# Designing a minibinder for an alphaproteobacterial response regulator

Target: MEQPTVLVVERDILVRQPLAQYLRDCGYQVLEAIDADEARQALSERGGQIAVTLIDVKGVPSEHGFALANWIRSGHPGIKVLLGGTIAKVMQLAGDLCNEGPDGHLDYRTVLDHIRRLLAGREEGSTR

Starting binder: SDKKEDRKIYRRLIFALYLLIVLIKEKKKGNTKKARKIIKEEKKIYKKEIKYLKKRIKTKKNREFYEIAKFIYKVLKLLLKN

This is the structural model for those sequences.
Amino acid sequence: MEQPTVLVVERDILVRQPLAQYLRDCGYQVLEAIDADEARQALSERGGQIAVTLIDVKGVPSEHGFALANWIRSGHPGIKVLLGGTIAKVMQLAGDLCNEGPDGHLDYRTVLDHIRRLLAGREEGSTR
Amino acid sequence: SDKKEDRKIYRRLIFALYLLIVLIKEKKKGNTKKARKIIKEEKKIYKKEIKYLKKRIKTKKNREFYEIAKFIYKVLKLLLKN
Repeated sequence: MEQPTVLVVERDILVRQPLAQYLRDCGYQVLEAIDADEARQALSERGGQIAVTLIDVKGVPSEHGFALANWIRSGHPGIKVLLGGTIAKVMQLAGDLCNEGPDGHLDYRTVLDHIRRLLAGREEGSTR
Repeated sequence: SDKKEDRKIYRRLIFALYLLIVLIKEKKKGNTKKARKIIKEEKKIYKKEIKYLKKRIKTKKNREFYEIAKFIYKVLKLLLKN
């Protein structure tokens, strides 16, 4: 089965980056959009690859988020649309996607070690 | 019930660890104003979370959650200090 793709619509880079990395570490391909216009473009170009669109409506006018959801449902009925309005709700939705509960397989120790290395100044945010 | 709550705690802790990665990187880049606002908000949350998780210690897993939350809080404090 091809790696399913999640489209993450989130304006705040400080929320979007860890959310996208979390989903990538769970085995998803992730496309990122900062607003509805970028999301529509990604869906028009790569909609056949997108299984889920996760929309954080905080900081984006809510009618734009709801309008995007309706647009997706009309033009791409096979895509699951998830709406979150808080960091906690977005985390819950992402966790459901990753199956992190009792069946979770993501090892938090790897992430802890990454943080320890960053704090010690040994690892750059990107290899290049 | 306890399984459901453990799942919620684990998800919050994991996401917070990923958020710490971004906050550390943003501070290294010099984007400290936006990072400080989020750090302050998360610090408030984790001050309460530590108290909650301490009361919930009954297994090795629950103690591990408590230790992770303390680590998150320590890092958040460190990031505000600098």

All structures and binding outcomes here are computed predictions, not measurements.

## 1. Y10A and L17F

Q: On binder helix 1, Y10 hydrogen-bonds to the target's L106 backbone and touches Y108, while L17 meets the target's V111, L112 and I115. Is Y10A/L17F predicted to gain binding over the starting baseline?

A: No, it loses binding. F17 adds the target's Y108, but A10 has no lasting contact. Losing the tyrosine may outweigh the added ring.

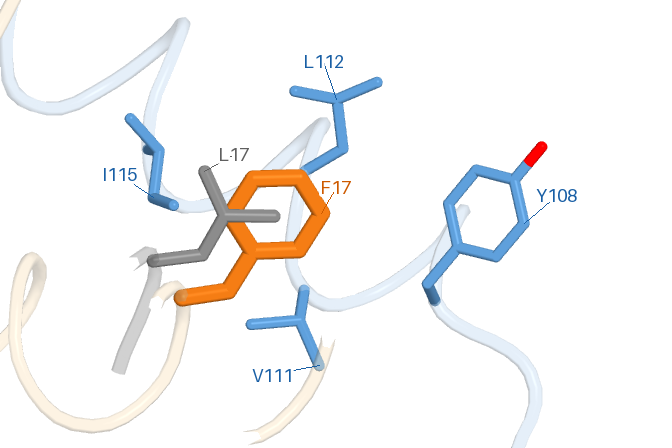
L17F beside target Y108, V111, L112 and I115, with the old side chain gray, the new orange and target residues blue. Each close-up shows one of several predicted models, with close polar atoms joined by dashes; a bond that most other predictions lack is treated as absent in the text.

## 2. R11H

Q: R11, on binder helix 1, rests against the target's G95. What is the predicted effect of R11H on binding?

A: Positive. H11 hydrogen-bonds to the target's Y22, so a compact polar ring probably fits better than a long, flexible arginine. This mutant becomes the baseline.

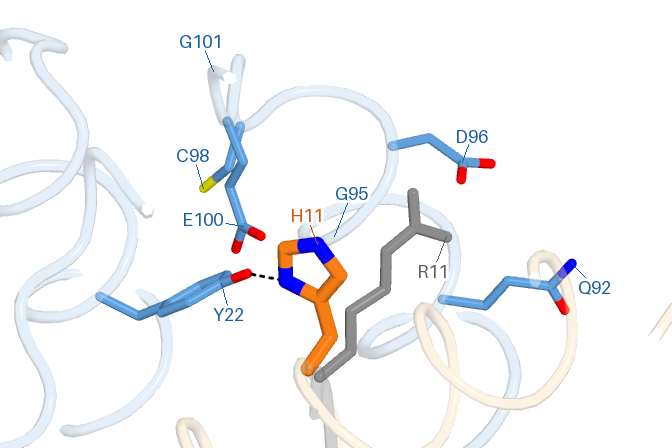
R11H near target Y22, G95 and C98.

## 3. Y10F and L20F

Q: Binder Y10 bonds to the target's L106 backbone, and L20, further along helix 1, contacts the target's I115. Is Y10F/L20F expected to bind more tightly than the baseline?

A: No, more weakly. F10 touches the target's L106 and Y108 but lacks a hydrogen-bonding hydroxyl. F20 only grazes I115, perhaps fitting less well than leucine.

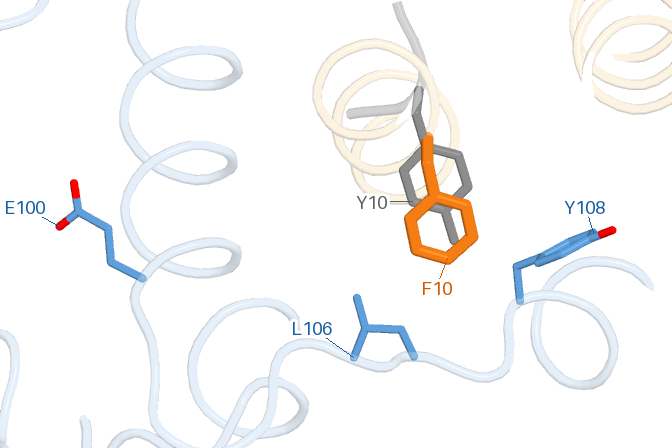
Y10F near target L106 and Y108.

## 4. Y10F and V22L

Q: Y10F now pairs with V22L on binder helix 1, where the valine touches the target's L14, Q17 and P18. Is a gain in binding predicted?

A: No, binding is neutral, and the baseline stays. L22 keeps those partners, and F10 meets the target's H105 and Y108. The hydroxyl may be dispensable, which casts suspicion on L20F in the previous mutant.

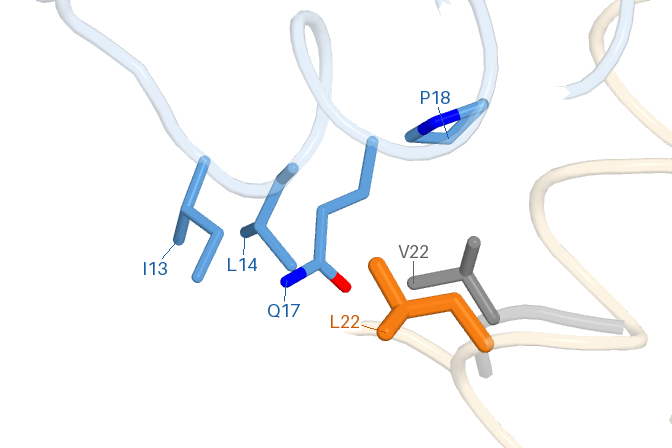
V22L beside target L14, Q17 and P18.

## 5. E26M and E64M

Q: Binder E26 (helix 1) touches the target's L14. Binder E64 (helix 3) hydrogen-bonds to the target's Y108 and forms a salt bridge with R109. How does E26M/E64M affect predicted binding?

A: Negatively. M26 scarcely reaches L14, and M64 touches Y108 without either polar bond. These sites may prefer polar side chains, though the mutations' effects cannot be separated.

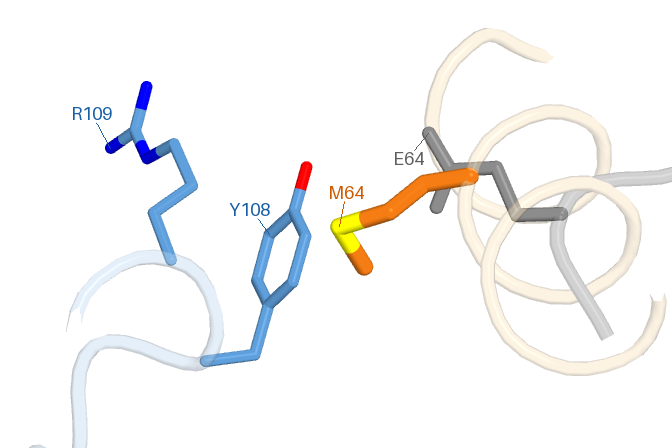
E64M beside target Y108 and R109.

## 6. K34Q and I45V

Q: On binder helix 2, K34 touches the target's L14, while I45 makes no lasting target contact. Does K34Q/I45V bind more tightly in the prediction?

A: Yes, and both mutations join the baseline. Q34 keeps L14 and hydrogen-bonds to the target's D12, while V45 remains out of contact. Binder F15 and L19 also pick up the target's V90 and M91, respectively. The amide's new bond is a plausible cause, but neither mutation is tested alone.

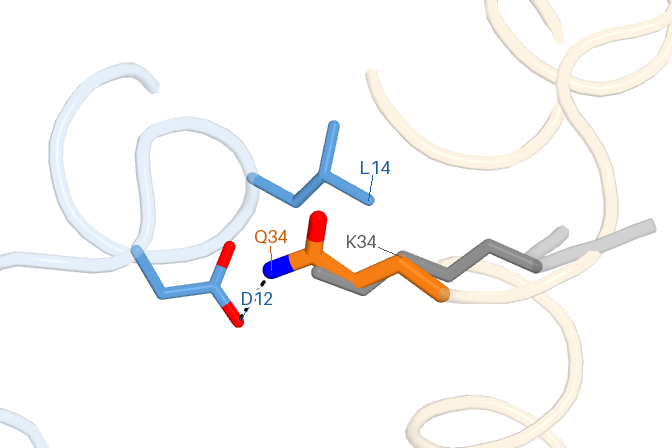
K34Q beside target D12 and L14.

## 7. H11F and I68D

Q: Binder H11 bonds to the target's Y22 and touches G95, C98 and N99. Binder I68, on helix 3, lies against the target's Y108. Should H11F/I68D count as a predicted gain?

A: No, it loses binding. The binder shifts, with F11 moving to the target's M91, Q92 and G95, and D68 hydrogen-bonding to Y108. Binder F15 leaves the target's L19 and Y22. Losing the histidine's bond may help unseat helix 1.

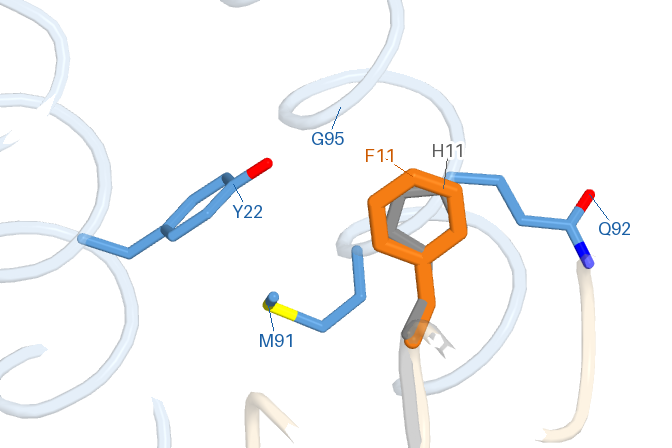
H11F near target Y22, M91, Q92 and G95, with the old binder laid onto the new pose.

## 8. A16S

Q: A16, on binder helix 1, just brushes the target's M91. What is the predicted effect of A16S?

A: Neutral, so the baseline stays. S16 brushes M91 too, although binder L19 loses that contact. This position seems peripheral enough to accept a small polar group.

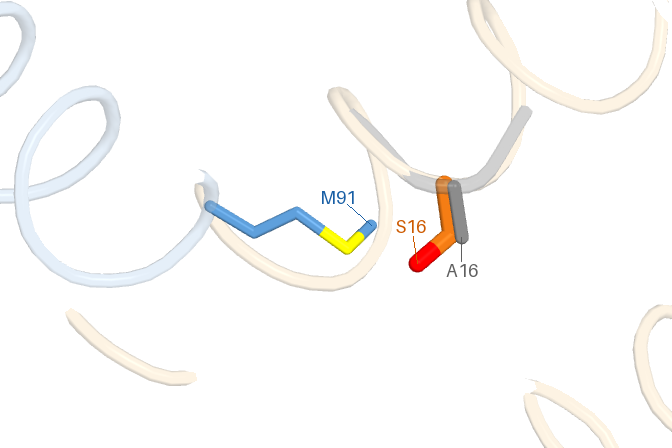
A16S near target M91.

## 9. L78I

Q: L78, on binder helix 3, makes glancing contact with the target's L119. Is L78I expected to bind more tightly?

A: No, binding is essentially unchanged, and leucine stays. I78 has no lasting target contact, suggesting that the original contributes little.

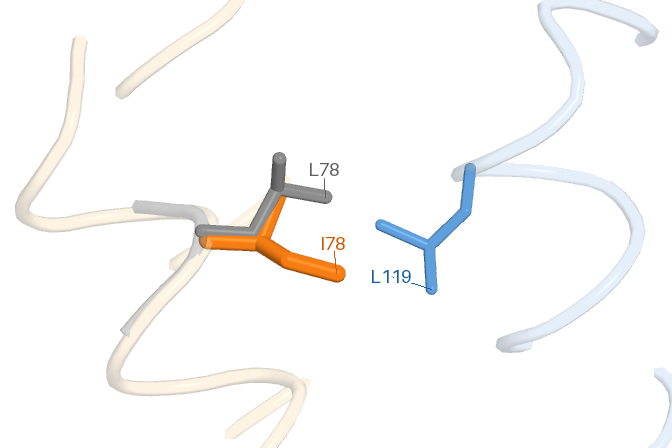
L78I near target L119.

## 10. Y10K and E41R

Q: Binder Y10 engages the target's L106 backbone and Y108, and binder E41 (helix 2) forms a salt bridge with the target's K58. Is Y10K/E41R predicted to gain binding?

A: No, it loses binding. K10 only skims L106, and R41 only skims the target's A88. Removing the aromatic ring and reversing the charge opposite K58 could both hurt.

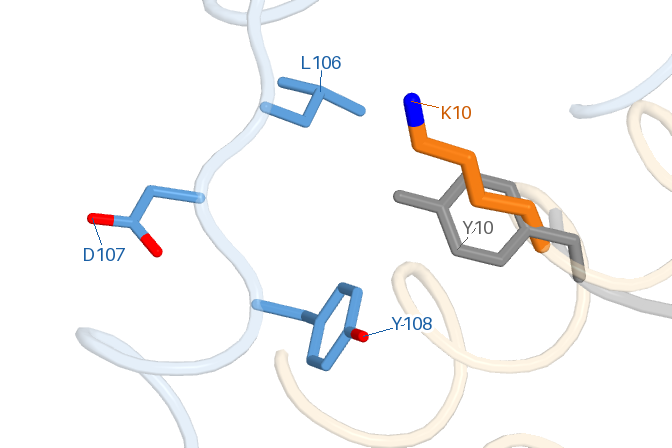
Y10K near target L106, D107 and Y108.

## 11. L20G and K28L

Q: On binder helix 1, L20 contacts the target's I115, and K28 hydrogen-bonds to the target's L118 backbone. What effect is predicted for L20G/K28L?

A: Negative. G20 loses its contact, L28 merely grazes L118, and binder V75 parts from the target's L119. Glycine removes nonpolar surface and may loosen the helix, while leucine's side chain cannot donate a hydrogen bond.

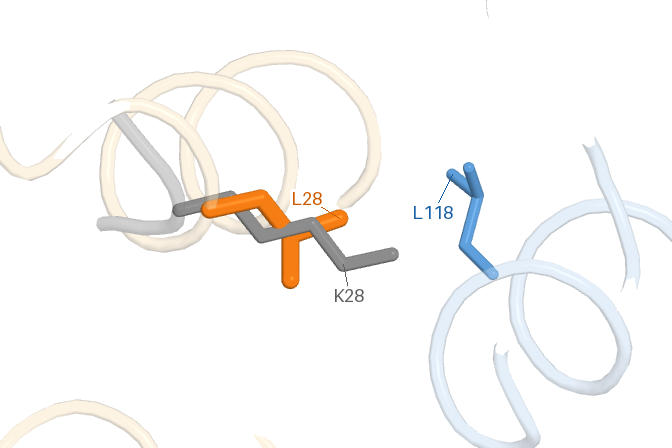
K28L beside target L118.

## 12. L17W and L78Y

Q: Binder L17 sits against the target's V111, L112 and I115, while binder L78 brushes the target's L119. Is L17W/L78Y modelled to bind more tightly?

A: No, far more weakly. W17 spreads across the target's L106, T110, V111, H114 and I115, hydrogen-bonding to H114, and Y78 meets L119. But W17 misses L112, and binder Y10 loses its backbone bond and its contact with the target's Y108. Added bulk probably disturbs the surrounding fit.

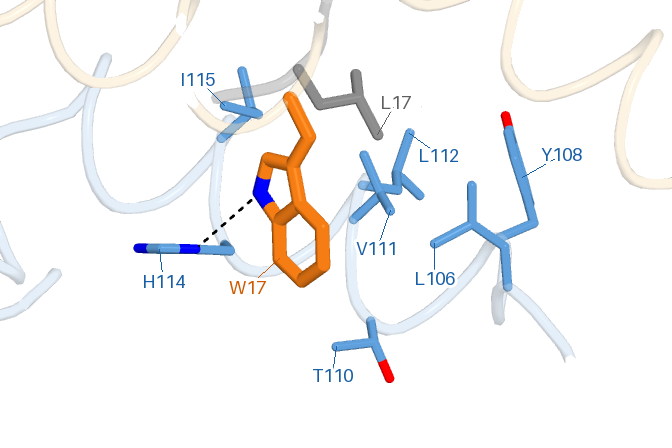
L17W among target L106, Y108, V111, L112, H114 and I115.

## 13. F15N and L17P

Q: On binder helix 1, F15 nestles among the target's P18, L19, Y22, V90, M91 and A94, and L17 meets the target's V111, L112 and I115. Is F15N/L17P a predicted gain?

A: No, it is a large loss, and no reliable bound arrangement emerges. Asparagine is poorly suited to a greasy pocket, and proline tends to break helices, so either could be responsible.

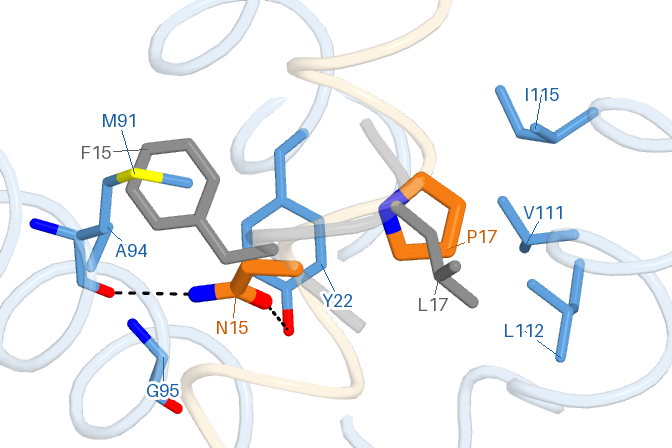
F15N and L17P with target Y22, M91, A94, V111, L112 and I115.

## 14. K25R and I38V

Q: Binder K25 (helix 1) touches the target's L118, and binder I38 (helix 2) touches the target's L14 and I87. What is the predicted effect of K25R/I38V?

A: Negative. R25 gives up L118 and only grazes the target's H114. V38 keeps L14 but appears too short to reach I87. Both losses may contribute.

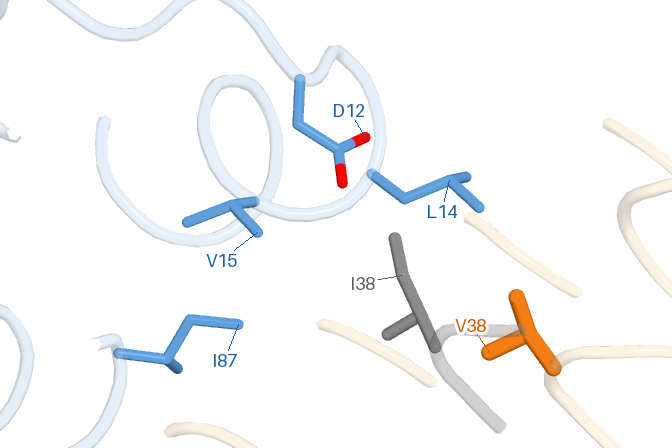
I38V near target L14 and I87.

## 15. A16V and I21L

Q: On binder helix 1, A16 brushes the target's M91, and I21 contacts the target's H114, I115 and L118. Is A16V/I21L expected to bind more tightly?

A: No, binding is essentially unchanged, and the baseline stays. V16 meets M91 more fully, and L21 trades L118 for the target's V111, while binder I24 picks up L118. The nonpolar contacts seem simply to be redistributed.

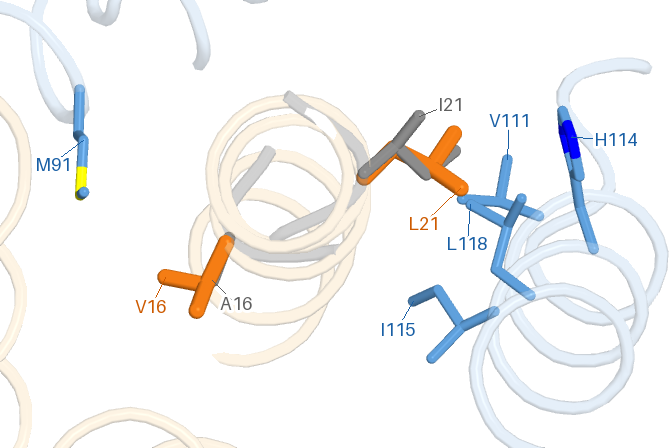
A16V and I21L near target M91, V111, H114, I115 and L118.

## 16. E64D

Q: Binder E64 hydrogen-bonds to the target's Y108 and pairs with R109. Is the shorter E64D predicted to gain binding?

A: No, binding is neutral, so glutamate stays. D64 loses both bonds and hardly reaches Y108. Those bonds therefore seem to add little, and the loss with E26M/E64M may stem from position 26 or from removing negative charge.

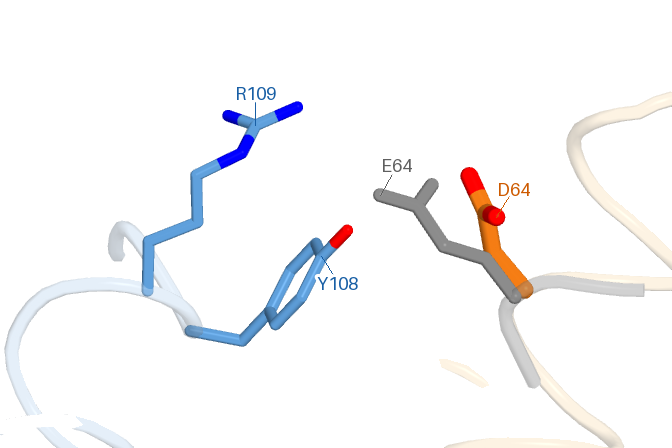
E64D near target Y108 and R109.

## What this target wants from a binder

The best design carries R11H, K34Q and I45V, and is predicted to bind far better than the starting binder.

Final binder: SDKKEDRKIYHRLIFALYLLIVLIKEKKKGNTKQARKIIKEEKKVYKKEIKYLKKRIKTKKNREFYEIAKFIYKVLKLLLKN

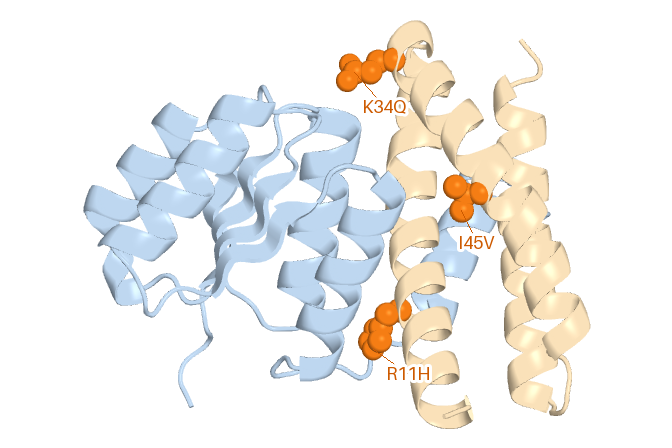
The final complex, with the target pale blue, the binder pale orange and the mutated side chains as orange spheres.

The predictions favor an intact helix 1 with a well-fitted nonpolar core. Binder F15 fills the pocket around the target's L19, Y22 and M91. Binder L17, L20 and I21 cover the target's helix around I115, with leucine also tolerated at 21. Binder I38 spans the target's L14 and I87. Binder I14, Y18 and F71 also line the interface, but are untested.

Around that core, the predictions favor an aromatic ring at binder position 10, beside the target's Y108, and histidine at 11, bonding to the target's Y22, the only improvement traced to a single mutation. The favored design also pairs binder Q34, E41 and K28 with the target's D12, K58 and L118 backbone, respectively. Binder positions 16, 22, 64 and 78 accept conservative changes.

Judging from paired mutations, the predictions argue against bulky rings at binder positions 17 and 20, proline or glycine at those sites, a polar residue at 15, a shorter one at 38 and a positive charge facing the target's K58. New contacts do not guarantee better predicted binding when they displace existing ones.